# Tuning a minibinder against a bacterial sulfhydrylase

Our target is a bacterial O-acetylhomoserine/O-succinylhomoserine sulfhydrylase: MAMTEDDLIRDVLSRVRTIAVVGFSANPARPSHGVARYLQSRGYQVIPVNPGLAGQTWLGGKVHASLAEIGGEVDMVDVFRRSEAVAGVTDEALALSPLPFAIWTQLGVRDDVAAETARARGVRVIQNRCPAIEIPRLGIARVA

Our starting point is this 64-residue minibinder: DDERLRYVKEAMREIMERMRRGEFEGDGRLFEEILMPEFLYAFRESRGDPNLTPEDFFRYVRRR

The two are predicted to dock like this:
């Protein structure tokens, strides 16, 4: 049976725990701020990534300049960057060890070539979606 | 674009249906502080009109 996109989204959001938010913003009016806080409220460990904010404390943790600087496992990379930046972020994610379970690009953000590259490495890719919308839409339970 | 507009319309309809059925895990602050800003941002970006209001979005969601 072919997995639907809804099935993939459920699988990812039910299994990931640590989410790196690439393009996190300190401005509460920006989606990357509100979505990160929402994911935290649902029990995910959210790690903000933004070179412009590196070293600051947000969401109860240090903002990292890059994915490589996190120093721990990352289950999902949530990308709040323009589509033109997705290839670079994907390369950073694919350099992690272990590989993330998933890469997720936000609404209006898509790079099908980068997605194909990640999928070839066994990384699940969800594009042009928002987990803060999908969780209530699909009734995804708070993580333990 | 048309794909993003279709997505936000259908997603809001599904969320509202869950709320109507008592199957929504959250409170009014979740809706007002997280969900509406996300939907409105996507709606405004897709239509190229930063002045669209929540009322404009709900009107769009209710259209056939």
């Amino acid at each position: 049976m072919a997995m639907t996109e809804d099935d993939l989204i459920r699988d990812v959001l039910s299994r990931v725990r640590t989410i790196a938010v690439v393009g996190f913003s300190a401005n509460p009016a920006r989606p990357s701020h509100g979505v990160a806080r929402y994911l935290q409220s649902r029990g995910y460990q959210v790690i903000p990534v933004n070179p412009g904010l590196a070293g600051q404390t947000w969401l109860g943790g240090k903002v990292h300049a890059s994915l490589a600087e996190i120093g721990g496992e990352v289950d999902m990379v949530d990308v709040f960057r323009r589509s033109e930046a997705v290839a670079g972020v994907t390369d950073e994610a694919l350099a992690l060890s272990p590989l993330p379970f998933a890469i997720w690009t936000q609404l209006g953000v898509r790079d099908d070539v980068a997605a194909e590259t990640a999928r070839a490495r066994g990384v699940r890719v969800i594009q042009n979606r928002c987990p803060a919308i999908e969780i209530p839409r699909l009734g995804i339970a708070r993580v333990a | 674009d048309d794909e993003r507009l279709r997505y936000v319309k259908e997603a809001m309809r599904e969320i509202m249906e869950r709320m109507r059925r008592g199957e929504f895990e959250g409170d009014g602050r979740l809706f007002e502080e997280i969900l509406m800003p996300e939907f409105l941002y996507a709606f405004r970006e897709s239509r190229g009109d930063p002045n669209l209001t929540p009322e404009d979005f709900f009107r769009y969601v209710r259209r056939r």

Let's look at the site. The target offers nonpolar surface at P31, Y38, L107, I133 and P136, among arginines such as R37, R42, R110, R137 and R142. The binder meets it with its first two helices and the loop between them.

All the structures and binding changes here are computed, not measured. Mutations are always in the binder, and each design starts from the running best.

## 1. Y7->M, I15->W

So here's the deal with the Y7->M, I15->W variant: it is predicted to bind far worse. In helix 1, Y7 lies against target L107, R129, I133 and E134 and hydrogen-bonds to E134, while I15 rests on target P136 and R137. The variant cannot be placed reliably. Methionine lacks the ring and hydroxyl, and tryptophan may be too bulky.

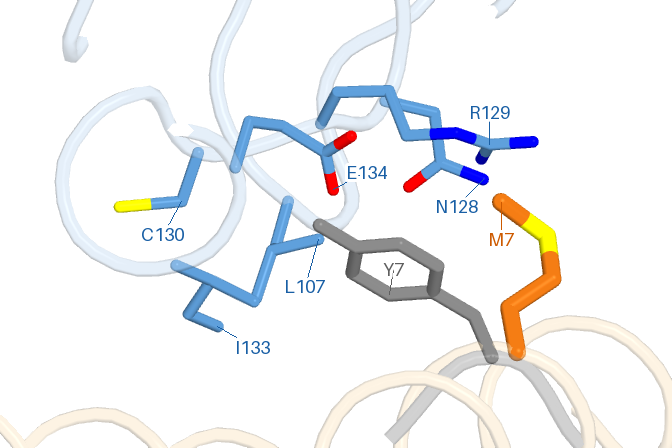
Y7->M overlaid on the earlier pose, with the old side chain gray, the new one orange, and target residues including L107, I133 and E134 blue. In every panel, a dashed line is a polar contact in that particular model; the text counts only contacts that most of the models share.

## 2. E14->W, I34->E, E38->H, Y41->W

Here's what E14->W, I34->E, E38->H and Y41->W do to this binder: they sharply lower predicted affinity. No dependable pose emerges, so we reason from the old contacts. Tryptophan cannot keep E14's salt bridge to target R137, and E34 puts a charge where isoleucine met target G34 and Y38. Both side chains covering target P31 change too.

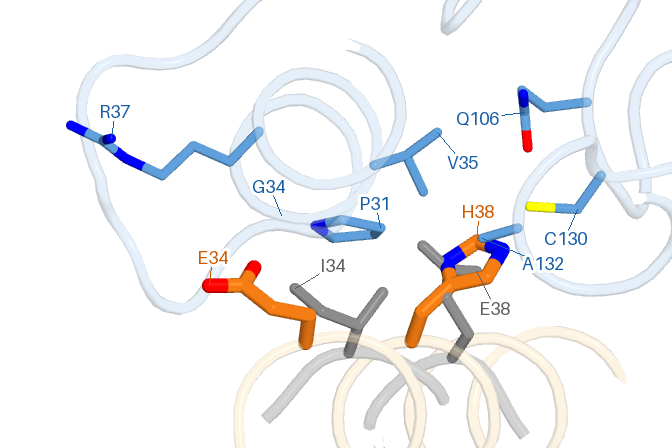
E38->H and I34->E near target P31, G34 and V35.

## 3. E3->S, E14->N

If we introduce E3->S and E14->N, what we expect to see is looser binding. Binder S3 loses the salt bridge to target R110 and only grazes N128. Binder N14 still lies against target R137 but cannot pair with its charge. A new contact from binder L35 to target A132 apparently does not offset two lost bridges.

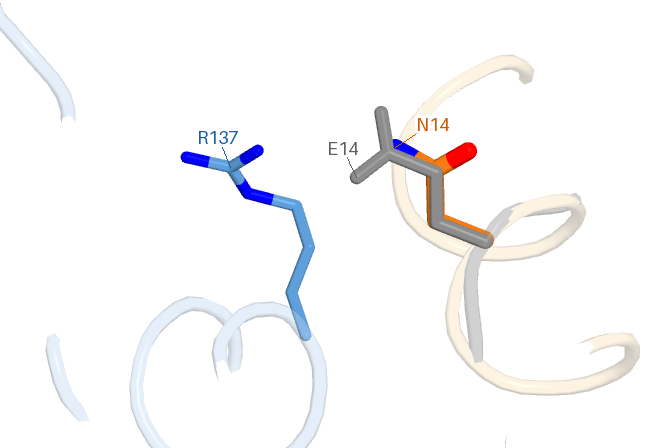
E14->N beside target R137.

## 4. Y7->D, A11->Q, R18->L, I34->M

Relative to the running best, Y7->D, A11->Q, R18->L and I34->M weaken the modelled association. The binder shifts: D7 and Q11 hydrogen-bond to target N128, and R4 reaches target S83, G108 and R110. Meanwhile, it gives up Y7's broad packing, I15's contacts, R18's hydrogen bonds and E25's salt bridge. The new polar contacts seem a poor exchange.

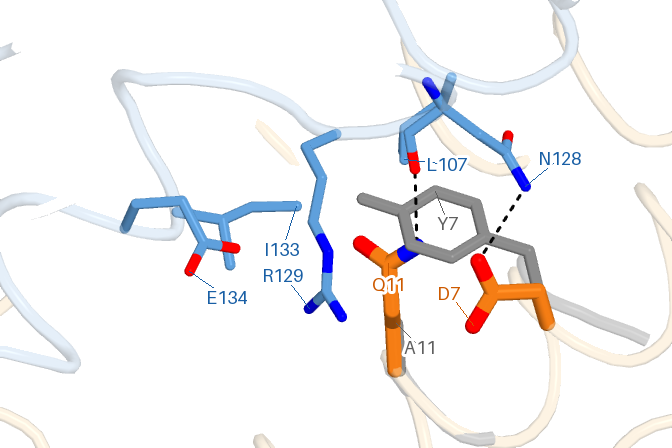
Y7->D and A11->Q near target N128 and R129, with the old binder overlaid on the new pose.

## 5. E3->D, L35->M

Here's the deal with E3->D plus L35->M: predicted binding is worse. Binder M35 touches target P136 as leucine did, but D3 loses the bridge to target R110. Aspartate has glutamate's charge and is one carbon shorter, so reach may matter here.

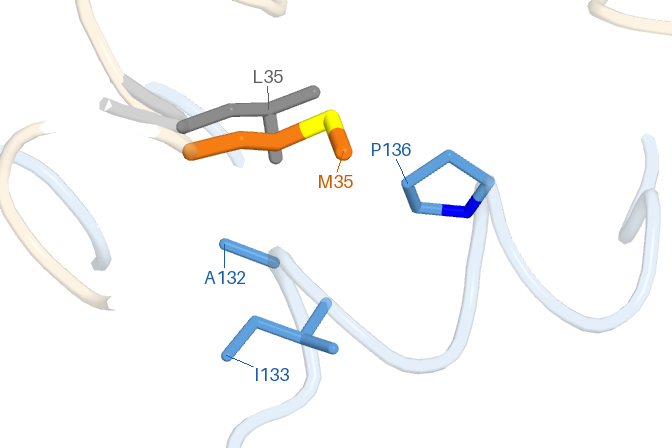
L35->M beside target A132, I133 and P136.

## 6. R4->E, Y7->F, E38->L, F39->R

What do R4->E, Y7->F, E38->L and F39->R do? They greatly lower computed affinity, and the binder's placement becomes uncertain. F7 lacks the hydroxyl that bonded to target E134, and R39 brings a charge where phenylalanine covered target I133. Either could hurt, as could the other two mutations.

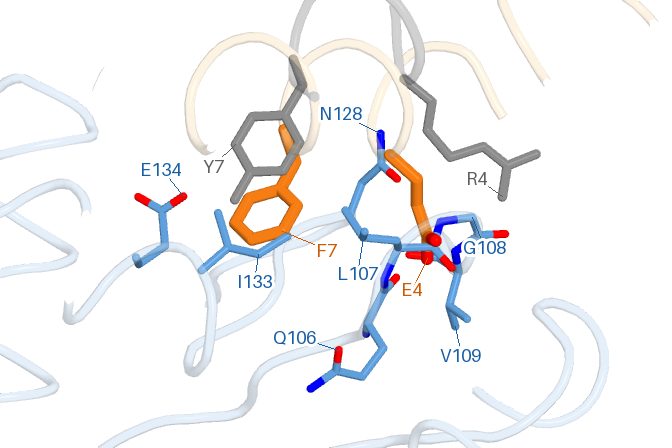
Y7->F and R4->E overlaid on the earlier pose, near target L107, G108 and E134.

## 7. E3->N, R18->G, E25->N, Y41->T

If we introduce E3->N, R18->G, E25->N and Y41->T, we see much looser predicted binding, with no convincing arrangement of the pair. We have removed the acids that paired with target R110 and R42, the arginine that bonded to the target backbone, and the ring over target P31. Glycine may also destabilize helix 1.

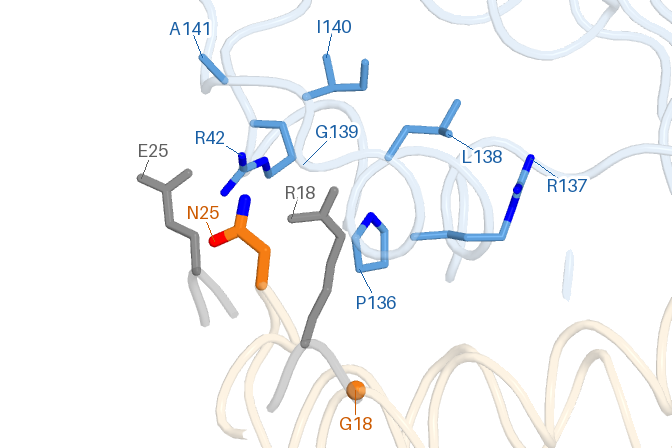
E25->N and R18->G near target R42, R137 and L138.

## 8. E3->A, R4->K, F24->I, E25->D

Compared with the running best, E3->A, R4->K, F24->I and E25->D weaken the predicted association. Binder K4 settles onto target L107 and G108, and I24 keeps the contact with target P136. But A3 and D25 lose their bridges to target R110 and R42, which plausibly outweighs the added packing.

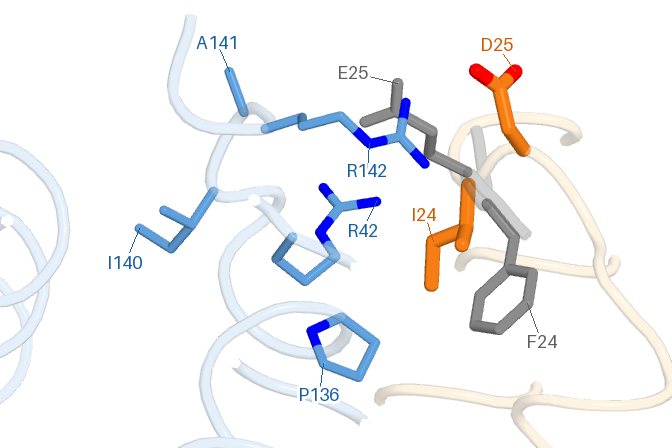
E25->D and F24->I near target R42 and P136.

## 9. Y7->E, L35->A

So here's the story with Y7->E and L35->A: the variant is expected to bind far worse, and its pose is unresolved. Glutamate puts a charge where the ring covered target L107 and I133, close to the target's acidic E134. Alanine also offers target P136 less surface than leucine did.

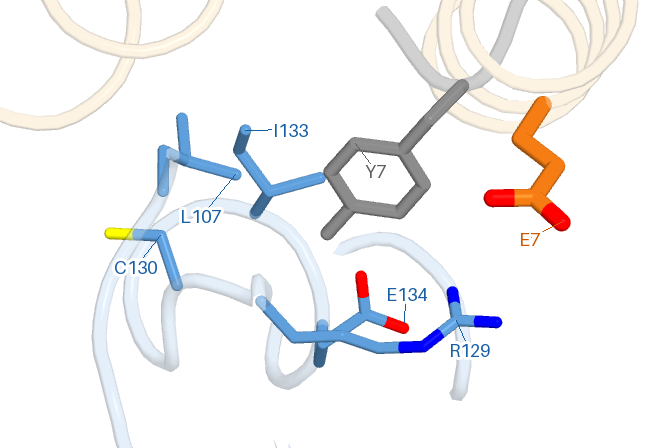
Y7->E among target L107, R129, I133 and E134.

## 10. Y7->K, R18->W

Here's what Y7->K and R18->W do: they lower modelled affinity steeply. You might imagine lysine pairing with target E134, but there is no trustworthy pose to support that. Likely costs are the lost ring and R18's hydrogen bonds to the backbone of target R137 and L138. The starting design remains the running best.

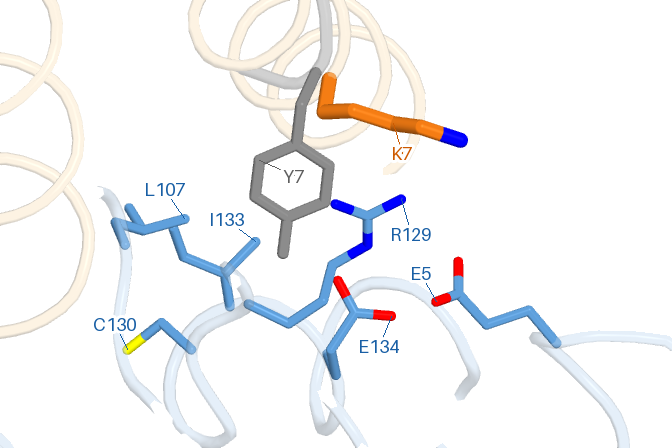
Y7->K overlaid on the earlier pose, near target L107, R129 and E134.

## 11. L30->E, L35->V

If we introduce L30->E and L35->V, what we see is tighter predicted binding. In helix 2, E30 keeps leucine's contact with target Y38 and adds salt bridges to target R42 and R142, while binder E25 lets go of R42. Binder V35 touches target Y38 as well as P136.

Glutamate seems suited to this spot, with carbons to lay against a ring and a charged tip for the arginines, though valine may share the credit. We carry both mutations forward.

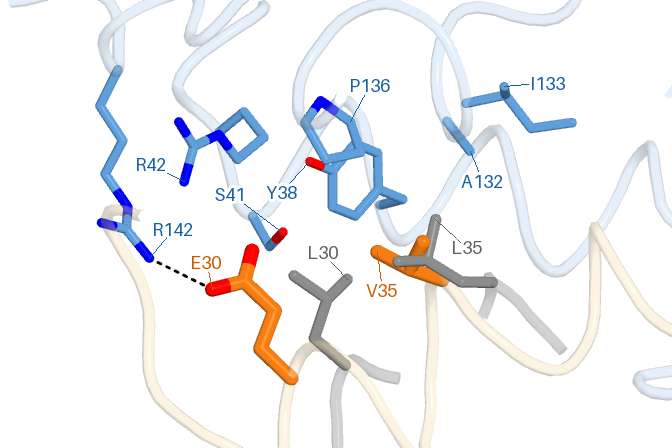
L35->V and L30->E near target Y38, R42, P136 and R142.

## 12. E14->W, F39->Y

Relative to the new running best, E14->W and F39->Y greatly weaken the computed association, leaving no reliable pose. Tryptophan again removes the charge facing target R137. Tyrosine adds a hydroxyl to the ring that met target I133, perhaps without a partner to bond to.

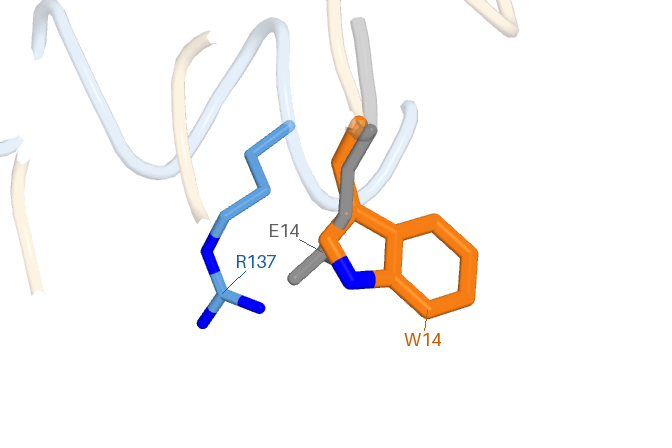
E14->W beside target R137.

## 13. E25->Y, F39->I

Here's the deal with the E25->Y, F39->I variant: it is predicted to bind worse. In the binder's loop, Y25 gains packing against target G139, I140 and A141, and I39 still touches target I133. Binder R18 regains its bonds to the target backbone but approaches the like-charged target R10. That repulsion or the lost ring at 39 may matter, but the contacts don't settle it.

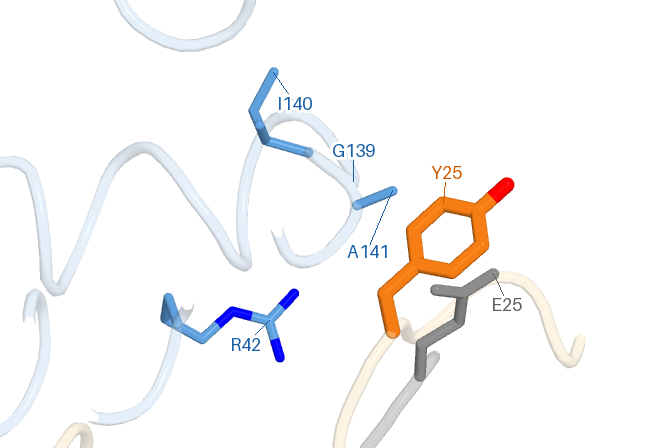
E25->Y near target R42, G139, I140 and A141.

## 14. R4->E, E25->D, E32->Y, Y41->E

Here's what R4->E, E25->D, E32->Y and Y41->E do together: they lower expected affinity. Binder E4 hydrogen-bonds to target N128, D25 now bridges to target R42 and R142, and Y32 makes no lasting contact. However, E41 abandons target R30 and P31, and binder Y7 loses most of its packing. Extra salt bridges apparently cannot replace those aromatic contacts.

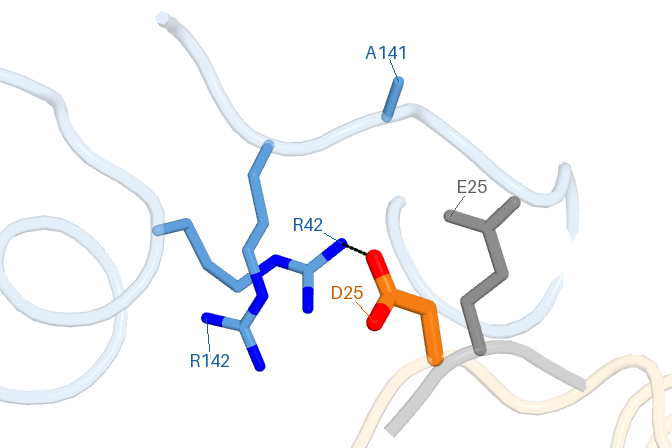
E25->D near target R42, A141 and R142.

## 15. Y7->I, V8->E, E14->D, E25->Q

If we bring in Y7->I, V8->E, E14->D and E25->Q, we expect far looser binding. The variant finds no well-defined position on the target. Position 7 loses its ring, E8 puts a charge near target I133, and D14 may fall short of target R137. We can't separate these effects.

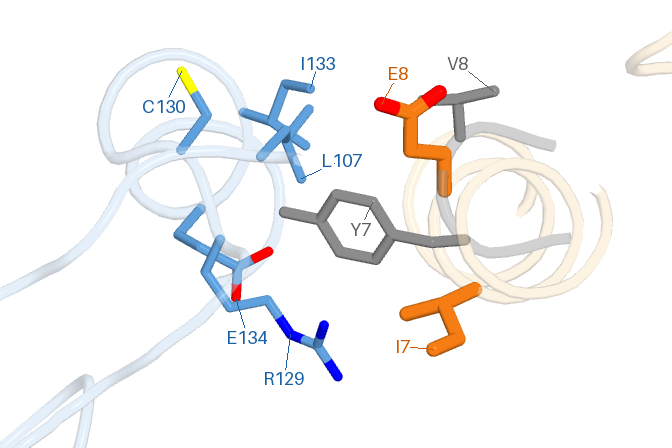
Y7->I and V8->E overlaid on the earlier pose, near target L107, I133 and E134.

## 16. E32->R, I34->F, Y41->F, P54->V

Relative to the running best, E32->R, I34->F, Y41->F and P54->V greatly strengthen the predicted association. Where I34 touched only target Y38, F34 spreads across target R37, Y38 and S41, and neighboring binder E33 gains a salt bridge to R37. Binder F41 stays on target P31 despite losing the hydrogen bond to target R30.

The wider packing at 34 is an attractive explanation, but R32 and V54, which make no steady target contact, could help through the binder's fold. We keep all four.

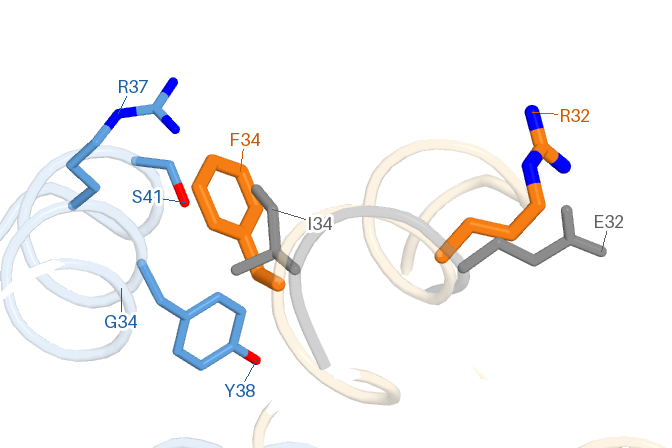
I34->F and E32->R with target G34, R37, Y38 and S41.

## What this target wants

The best design overall carries L30->E, E32->R, I34->F, L35->V, Y41->F and P54->V. It has a confidently modelled interface and is predicted to bind far better than the start.

Here is its sequence: DDERLRYVKEAMREIMERMRRGEFEGDGREFREFVMPEFLFAFRESRGDPNLTVEDFFRYVRRR

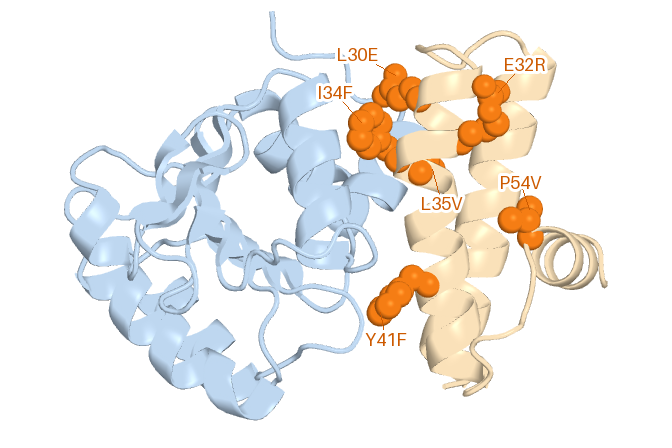
The final complex, with the target pale blue, the binder pale orange, and side chains that differ from the start as orange spheres.

Because mutations always come in groups here, each position's preference is an inference. On helix 1, the predictions favor tyrosine at 7, covering target L107 and I133 and bonding to E134. They also favor glutamates at 3 and 14, reaching target R110 and R137.

Around target P136, the favored design keeps nonpolar side chains at binder 15, 24 and 35. On helix 2, it has phenylalanines at 34, 39 and 41, against target Y38, I133 and P31 respectively, with binder E38 also lying on P31. Binder glutamates at 25, 30 and 33 meet the target's R37, R42 and R142.

The predictions disfavor replacing binder Y7 or F39, shortening or neutralizing E3 and E14, and putting charge at 34 or 41. In short, they favor broad aromatic packing, with acids added where they can reach an arginine while leaving that packing intact.